# Design review: a minibinder for a fungal cytochrome b5 domain protein

The target is a cytochrome b5 heme-binding domain-containing protein from fungi, and the sequence used here may be just one domain of it.

Target sequence: MEDRLLRQWNDWFPASAVDLSPSDLALYSGEDQTRPIYLGIDGEVFDVTSSKRMYGPGGAYHCFAGRDAARAFVTGCFETHLTHDLRGLSPTDLEGLAAWKTFFRTHQKYRRVGRVKNPTIHADIPIPKPCKPVVPVDVADTQKPLPVIQTQ

The starting design is a 94-residue minibinder: SLKKEARRLLKEFLEVLEELETMDLDEDDKKMLEMFKNAYRHFKNKLNDPDITEEQFKYFLGFLEEMFEHLEDFKEEMKRKDKKKKDKKDKDKD

Folding the sequences together gives this model.
């Protein structure tokens, strides 16, 4: 029996499909060691307890535990992108998101738990800003006055 | 250096992708290969971003390593499938 058939089986017949609120998901951050560690990615919730060293308290990826931070998965912006808001992502970022979702669905040690009921992102909420704003610098262009930050 | 490590890993990743493209993959396996190609493009784009921070670079490099391990597992599975097809052909000839 091939591992891929088991993954497709889990997609069709998840062992335990639940519909968590964000506050319920937050209970599975690994801070309570009697609970498994869950993370959400674009509405899907996965049990990542097998990687407790990475996702548990003190782990390099702990910021993803107990929440749906799909944006930060793709952008790597852990200060301001711990959100499910995917508006304004580039085509390559969206390809990355699709790859991340497939990675978690097909990982040998992760189990799909169910879904998280993410709040609606209303249009009047600003799109999260890039982690590091790009300052356009046109050096050596003496024909255009540029807004150059110069302090002497 | 982290940049040297990232270039090495991206090169190895691409080499495995090219090997997989020479194999006779079924439709589900072709979809998996497309996922790995999408991941490769995403990681290459992020790791080559001139504005990337050191923290982001380490993050994307770490996940590139995780994805590469997944890719290597997938390649070994495809080799097993190819061997089974070859063994079946040899049996049918006899």
């Amino acid at each position: 029996m091939e591992d891929r058939l088991l993954r497709q089986w889990n997609d069709w017949f998840p062992a335990s499909a639940v519909d968590l609120s964000p506050s319920d998901l937050a209970l599975y951050s690994g801070e309570d060691q009697t609970r498994p560690i869950y993370l959400g990615i674009d509405g899907e919730v996965f049990d990542v307890t097998s990687s407790k060293r990475m996702y548990g308290p003190g782990g390099a990826y702990h910021c993803f535990a107990g929440r749906d931070a799909a944006r930060a998965f793709v952008t790597g912006c852990f200060e301001t992108h711990l959100t499910h808001d995917l508006r304004g992502l580039s085509p390559t970022d969206l390809e990355g998101l699709a790859a991340w979702k497939t990675f978690f669905r097909t990982h040998q040690k992760y189990r799909r738990v169910g879904r998280v009921k993410n709040p609606t992102i209303h249009a009047d909420i600003p799109i999260p800003k890039p982690c590091k704003p790009v300052v356009p610098v046109d050096v050596a262009d003496t024909q255009k006055p540029l807004p150059v930050i110069q302090t002497q | 250096s982290l940049k040297k490590e990232a270039r090495r890993l991206l090169k190895e990743f691409l080499e495995v992708l090219e090997e997989l493209e020479t194999m006779d993959l079924d439709e589900d396996d072709k979809k998996m290969l497309e996922m790995f190609k999408n991941a490769y493009r995403h990681f290459k784009n992020k790791l080559n971003d001139p504005d990337i921070t050191e923290e982001q670079f380490k993050y994307f490099l770490g996940f590139l390593e995780e994805m590469f391990e997944h890719l290597e597992d997938f390649k070994e599975e495809m080799k097993r499938k190819d061997k089974k097809k070859k063994d079946k052909k040899d049996k049918d000839k006899d």

The site is largely helical. Target residues Y61, F64, F73, F78, W100 and F103 form an aromatic surface, with V74, T75 and G76 alongside. The target's T92, D93 and E95 make an acidic, polar edge, and its T106, H107, K109 and Y110 make another rim. The binder meets this site mainly through helices 2 and 3.

Every binding call comes from a predicted interface, so structures and outcomes are computed, not measured. Mutations always refer to the binder, and each candidate is built on the running best.

## Helix 3, the rims and helix 1

The first candidate carries E66D, which shortens a helix 3 glutamate that rests against target M54. The resulting binder is predicted to be looser than the running best, here the starting design, and is set aside. D66 only grazes target Y61 and Y110. Binder H70 loses its hold on target T106, although binder Q56 picks up target C131. Since the charge is unchanged, lost reach is the likely cause.

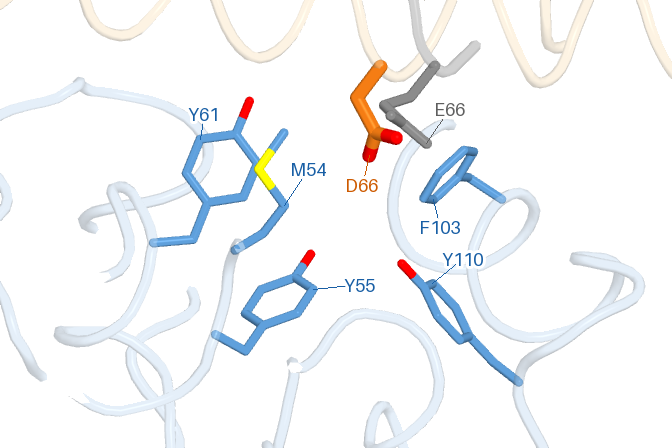
E66D near target M54, Y61, F103 and Y110, with the old side chain in gray, the new one in orange and target residues in blue. The close-ups each come from a single predicted structure, whose polar contacts are dashed; the discussion ignores those that don't recur across predictions.

N38K+H70Y changes a helix 2 asparagine lying against target E95 and a helix 3 histidine that touches target F103 and hydrogen-bonds to target T106. What the pair does to predicted binding is strengthen it, and it becomes the running best. K38 stays against target E95 and Y70 against target F103, while binder Q56 gains target C131 and binder E55 leaves target F78. A positive charge may suit the acidic edge, and a larger ring may cover the phenylalanine better, but neither mutation can be credited alone.

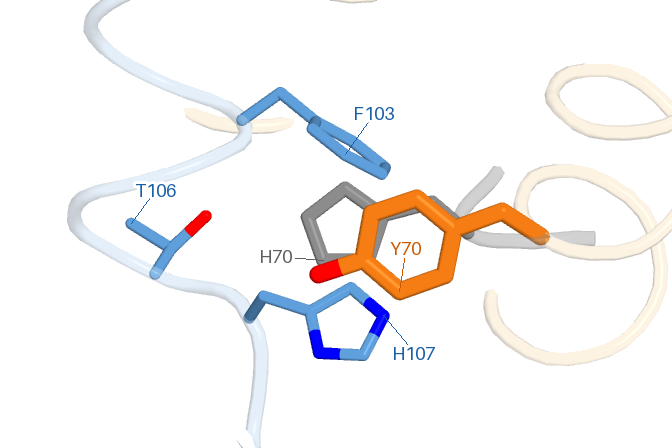
H70Y beside target F103, T106 and H107.

L14K replaces a helix 1 leucine that has no steady contact with the target. The computed binding call is essentially no change, so L14 stays. The lysine makes no lasting contact either. The pose shifts, but the position's distance from the site probably explains why little comes of it.

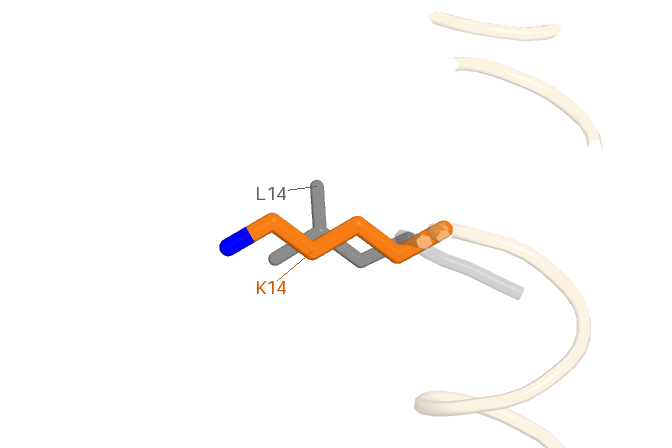
L14K, with no target residue close enough to draw.

## The aromatic surface

Y59F+Y70E alters two tyrosines on helix 3. Y59 lies among target Y61, F64, F73, G76 and F78 and hydrogen-bonds to the target's F73 backbone, while Y70 leans on target F103. Relative to the running best, the pair makes a poorer predicted binder and is dropped. F59 keeps those neighbors and adds target W100, but cannot form the hydrogen bond. E70 still meets target F103, where a carboxylate is plausibly a poor partner, though this candidate alone cannot separate the two mutations.

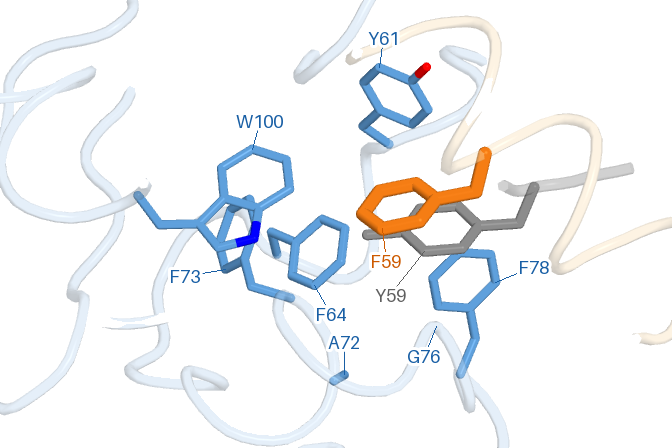
Y59F among target Y61, F64, F73, G76, F78 and W100.

Y59F alone removes the hydroxyl that bonds to the target's F73 backbone and leaves binder Y70 in place. This variant is predicted to be a stronger binder than the running best and is carried forward. F59 sits against target Y61, F64 and F78. Binder H42 trades a hydrogen bond to the target's T92 backbone for one to target D93, and binder E66 gains contact with target F103 and a salt bridge to target K109.

The aromatic surface seems to prefer a wholly nonpolar ring at position 59, although the rearranged polar contacts may contribute. The comparison also points to Y70E as the cause of the previous candidate's loss.

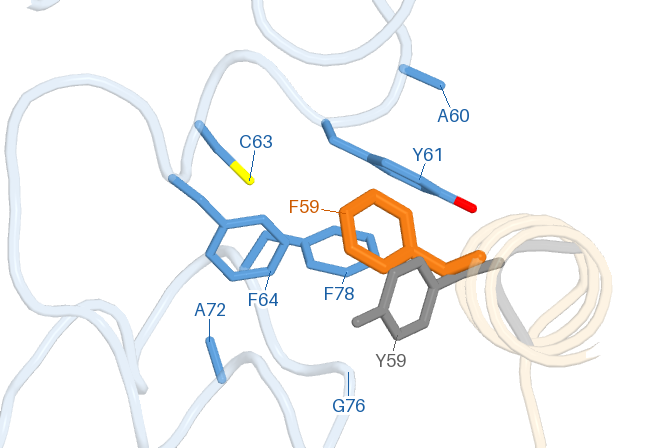
Y59F among target Y61, F64, G76 and F78.

## The acidic edge and helix 1

H42M+Q56N changes a helix 2 histidine that touches target V74, D93 and G96, with hydrogen bonds to the V74 backbone and to D93. It also shortens a helix 3 glutamine lying on target G76. The resulting binder is modelled as far looser than the running best and is discarded.

M42 contacts target G96 and W100 without the histidine's hydrogen bonds, while N56 still reaches target G76. Binder N45 loses its hydrogen bond to target T92, and binder E66 loses its salt bridge. Removing the histidine's polar anchoring is the likelier explanation, but Q56N cannot be ruled out.

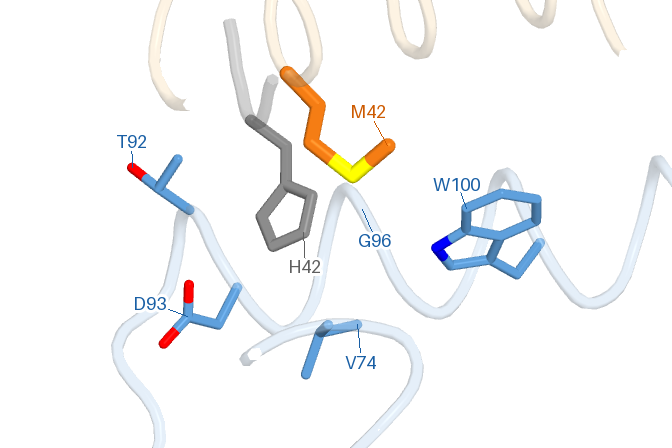
H42M near target V74, T92, D93, G96 and W100.

R7Q neutralizes a helix 1 arginine with no lasting target contact. Its effect is to leave predicted binding about as it is, and R7 is retained. The glutamine also stays clear of the target, so this charge probably matters little to the interface.

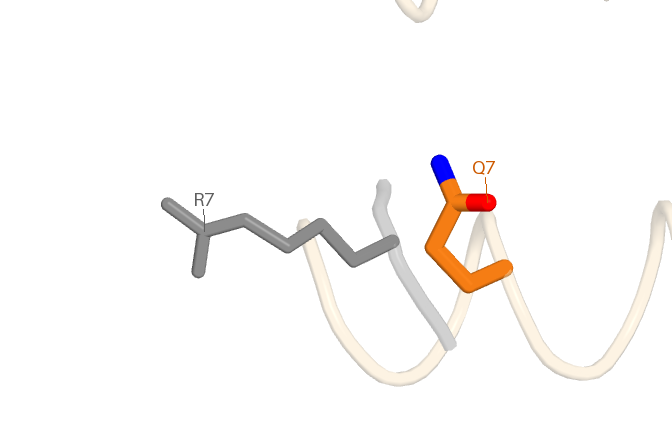
R7Q, with no target residue near enough to appear.

## Along helix 3

E66N replaces the glutamate that now touches target F103, pairs with target K109 and hydrogen-bonds to target Y110. The predicted binding call is a loss, so E66 stays. N66 holds no steady contact, and binder Y70 comes away from target H107. Both aspartate and asparagine do worse here, which suggests that length matters whether or not the charge is kept.

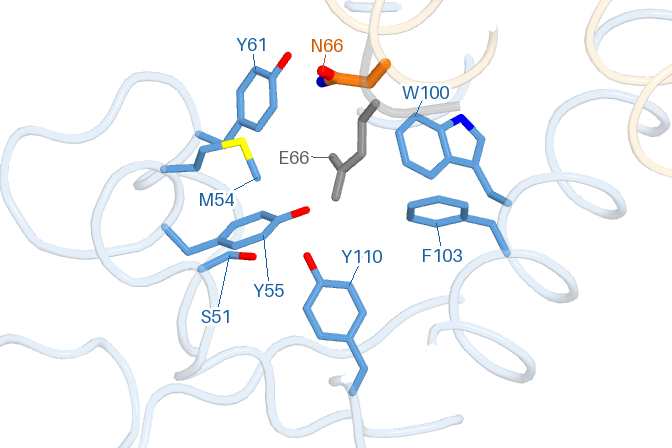
E66N near target M54, Y61, W100, F103 and Y110.

F59E puts a glutamate in place of the ring that sits against target Y61, F64 and F78. Relative to the running best, it makes a far poorer predicted binder and is not kept. The variant cannot be placed on the target with confidence, so its contacts are unknown. The likely problem is that a charged group must shed water to enter this aromatic patch and gets little in return.

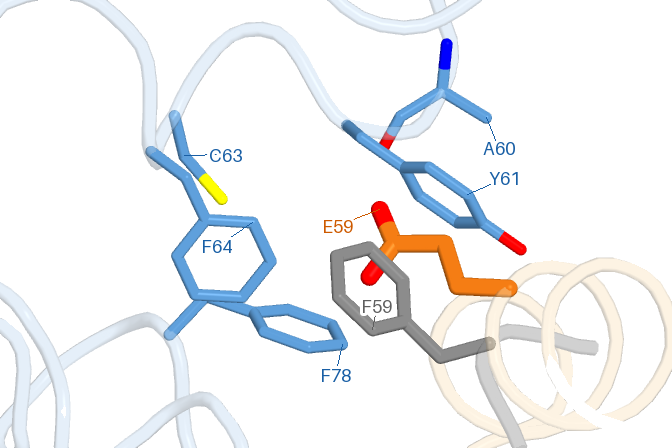
F59E laid onto the earlier design's pose, near target Y61, F64 and F78.

## Around target E95, A99 and W100

K38Y exchanges the helix 2 lysine beside target E95 for tyrosine. This variant is expected to be a much weaker binder than the running best, and K38 remains. Y38 still touches target E95, but on helix 3, binder E66 loses target F103 and K109, and binder Y70 loses target H107. The bulky ring may disturb how the binder seats, though the local contact does not explain a loss this large.

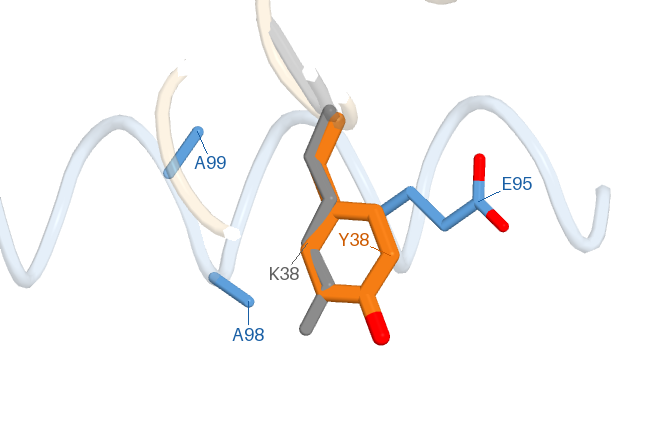
K38Y beside target E95, A98 and A99.

A39Y enlarges a helix 2 alanine that only brushes target A99. The resulting binder is predicted to be far looser than the running best, so A39 stays. Y39 reaches target W100 and F103, but the pose shifts. Binder H42 loses its hydrogen bond to target D93, and binder E66 loses target F103 and K109. There is probably too little room here for a ring, so its new contacts come at the expense of existing ones.

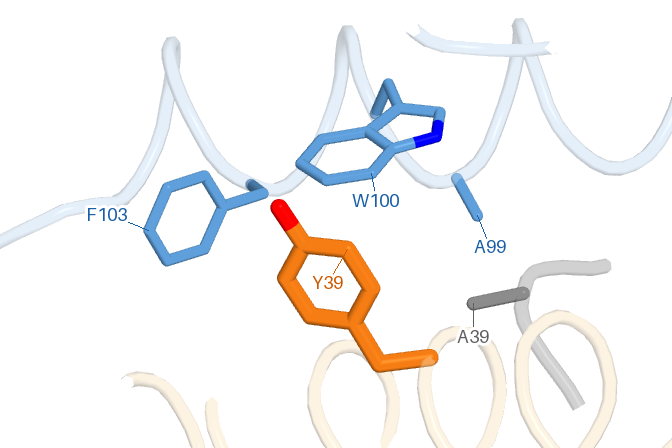
A39Y near target A99, W100 and F103.

F63Q replaces a helix 3 phenylalanine that lies against target Y61, F73 and W100 and has a backbone hydrogen bond with that Y61. What it does to computed binding is strengthen it, and it joins the running best. Q63 hydrogen-bonds to the target's F73 backbone and stays against target W100. Satisfying a backbone group may be worth more here than additional aromatic packing. Binder E66 loses its salt bridge to target K109 even so, which suggests that this pairing is dispensable.

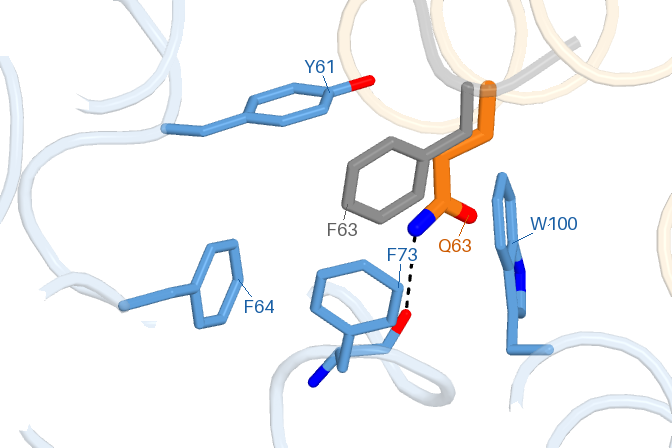
F63Q among target Y61, F64, F73 and W100.

## The target stretch from V74 to F78

K38N+F60H restores the original asparagine beside target E95 and changes a helix 3 phenylalanine that covers target V74, T75 and G76. The modelled binding call is about no change, and neither mutation is adopted. N38 keeps the contact with target E95, while H60 touches target T75 and hydrogen-bonds to its backbone. The pose shifts, with binder H42 gaining a bond to the target's T92 backbone and binder E66 losing its bond to target Y110. The mutations could each be neutral, or they could offset one another.

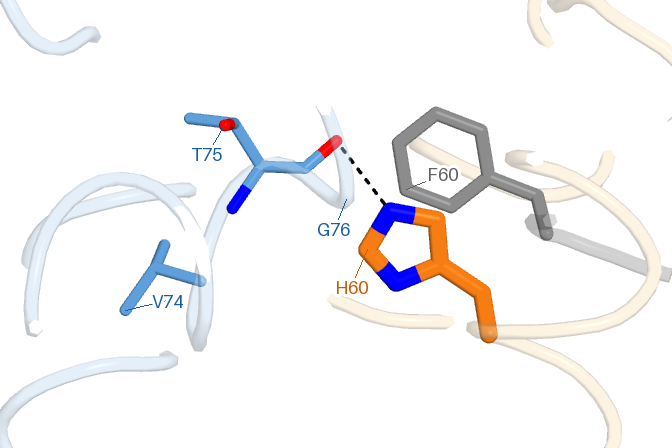
F60H beside target V74, T75 and G76.

K46W replaces a helix 2 lysine that forms a salt bridge with target D93. Relative to the running best, it makes a roughly equivalent predicted binder, so K46 is kept. W46 lies against target T75 and D93, with hydrogen bonds to D93 and the target's V74 backbone. Binder N45 no longer rests on target T92, and binder E66 loses its bond to target Y110. The new contacts plausibly just balance those given up.

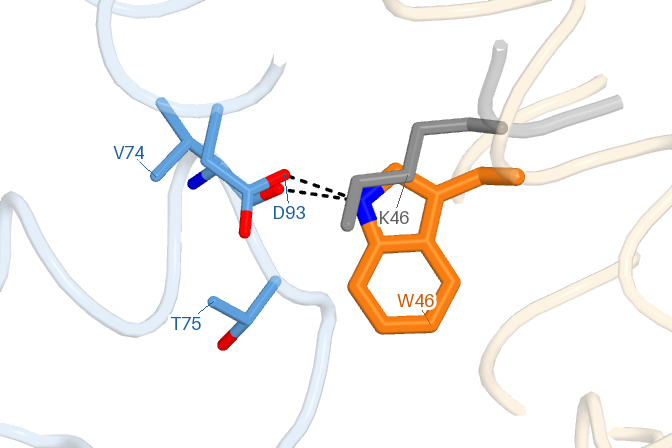
K46W near target V74, T75 and D93.

E55Q removes the charge from a helix 3 glutamate resting on target F78. This variant is about level with the running best in predicted binding and is not carried forward. Q55 rests on the same ring, so the contact probably depends on the shape the two side chains share more than on charge.

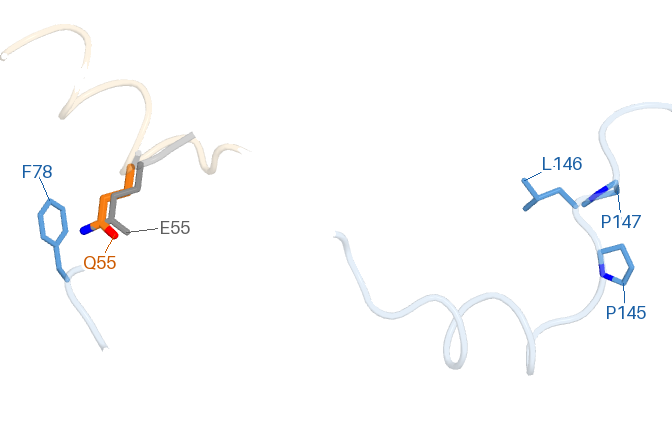
E55Q near target F78, P145, L146 and P147.

## The whole interface

The overall best design carries N38K+Y59F+F63Q+H70Y. It is predicted to bind far better than the starting design, and its interface is modelled with confidence.

Final sequence: SLKKEARRLLKEFLEVLEELETMDLDEDDKKMLEMFKKAYRHFKNKLNDPDITEEQFKFFLGQLEEMFEYLEDFKEEMKRKDKKKKDKKDKDKD

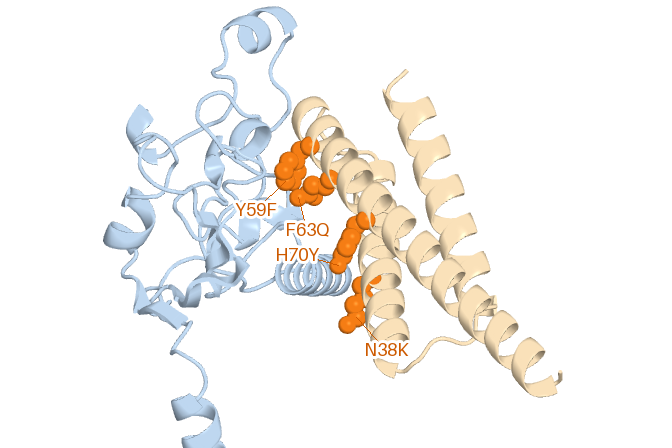
The final complex, with the target in pale blue, the binder in pale orange and the side chains that differ from the start as orange spheres.

On binder helix 3, the predictions favor a nonpolar ring at 59 for the patch around target Y61, F64 and F78, and a glutamine at 63 that can bond to the target's F73 backbone. They favor glutamate's reach at 66 and an aromatic residue, here tyrosine, at 70 against target F103.

On binder helix 2, they favor a small residue at 39 and, less certainly, a hydrogen-bonding histidine at 42 facing target V74 and D93. Lysine suits position 38, though its own benefit is never isolated. Binder M32, M35, F43 and M67 supply nonpolar contacts and binder R41 pairs with target E95, but these positions are untested. Binder positions 7, 14, 46 and 55 tolerate the mutations tried, as does 60 when paired with K38N.

The predictions argue against glutamate at binder positions 59 and 70, shorter side chains at 66, and rings as bulky as tyrosine at 38 and 39.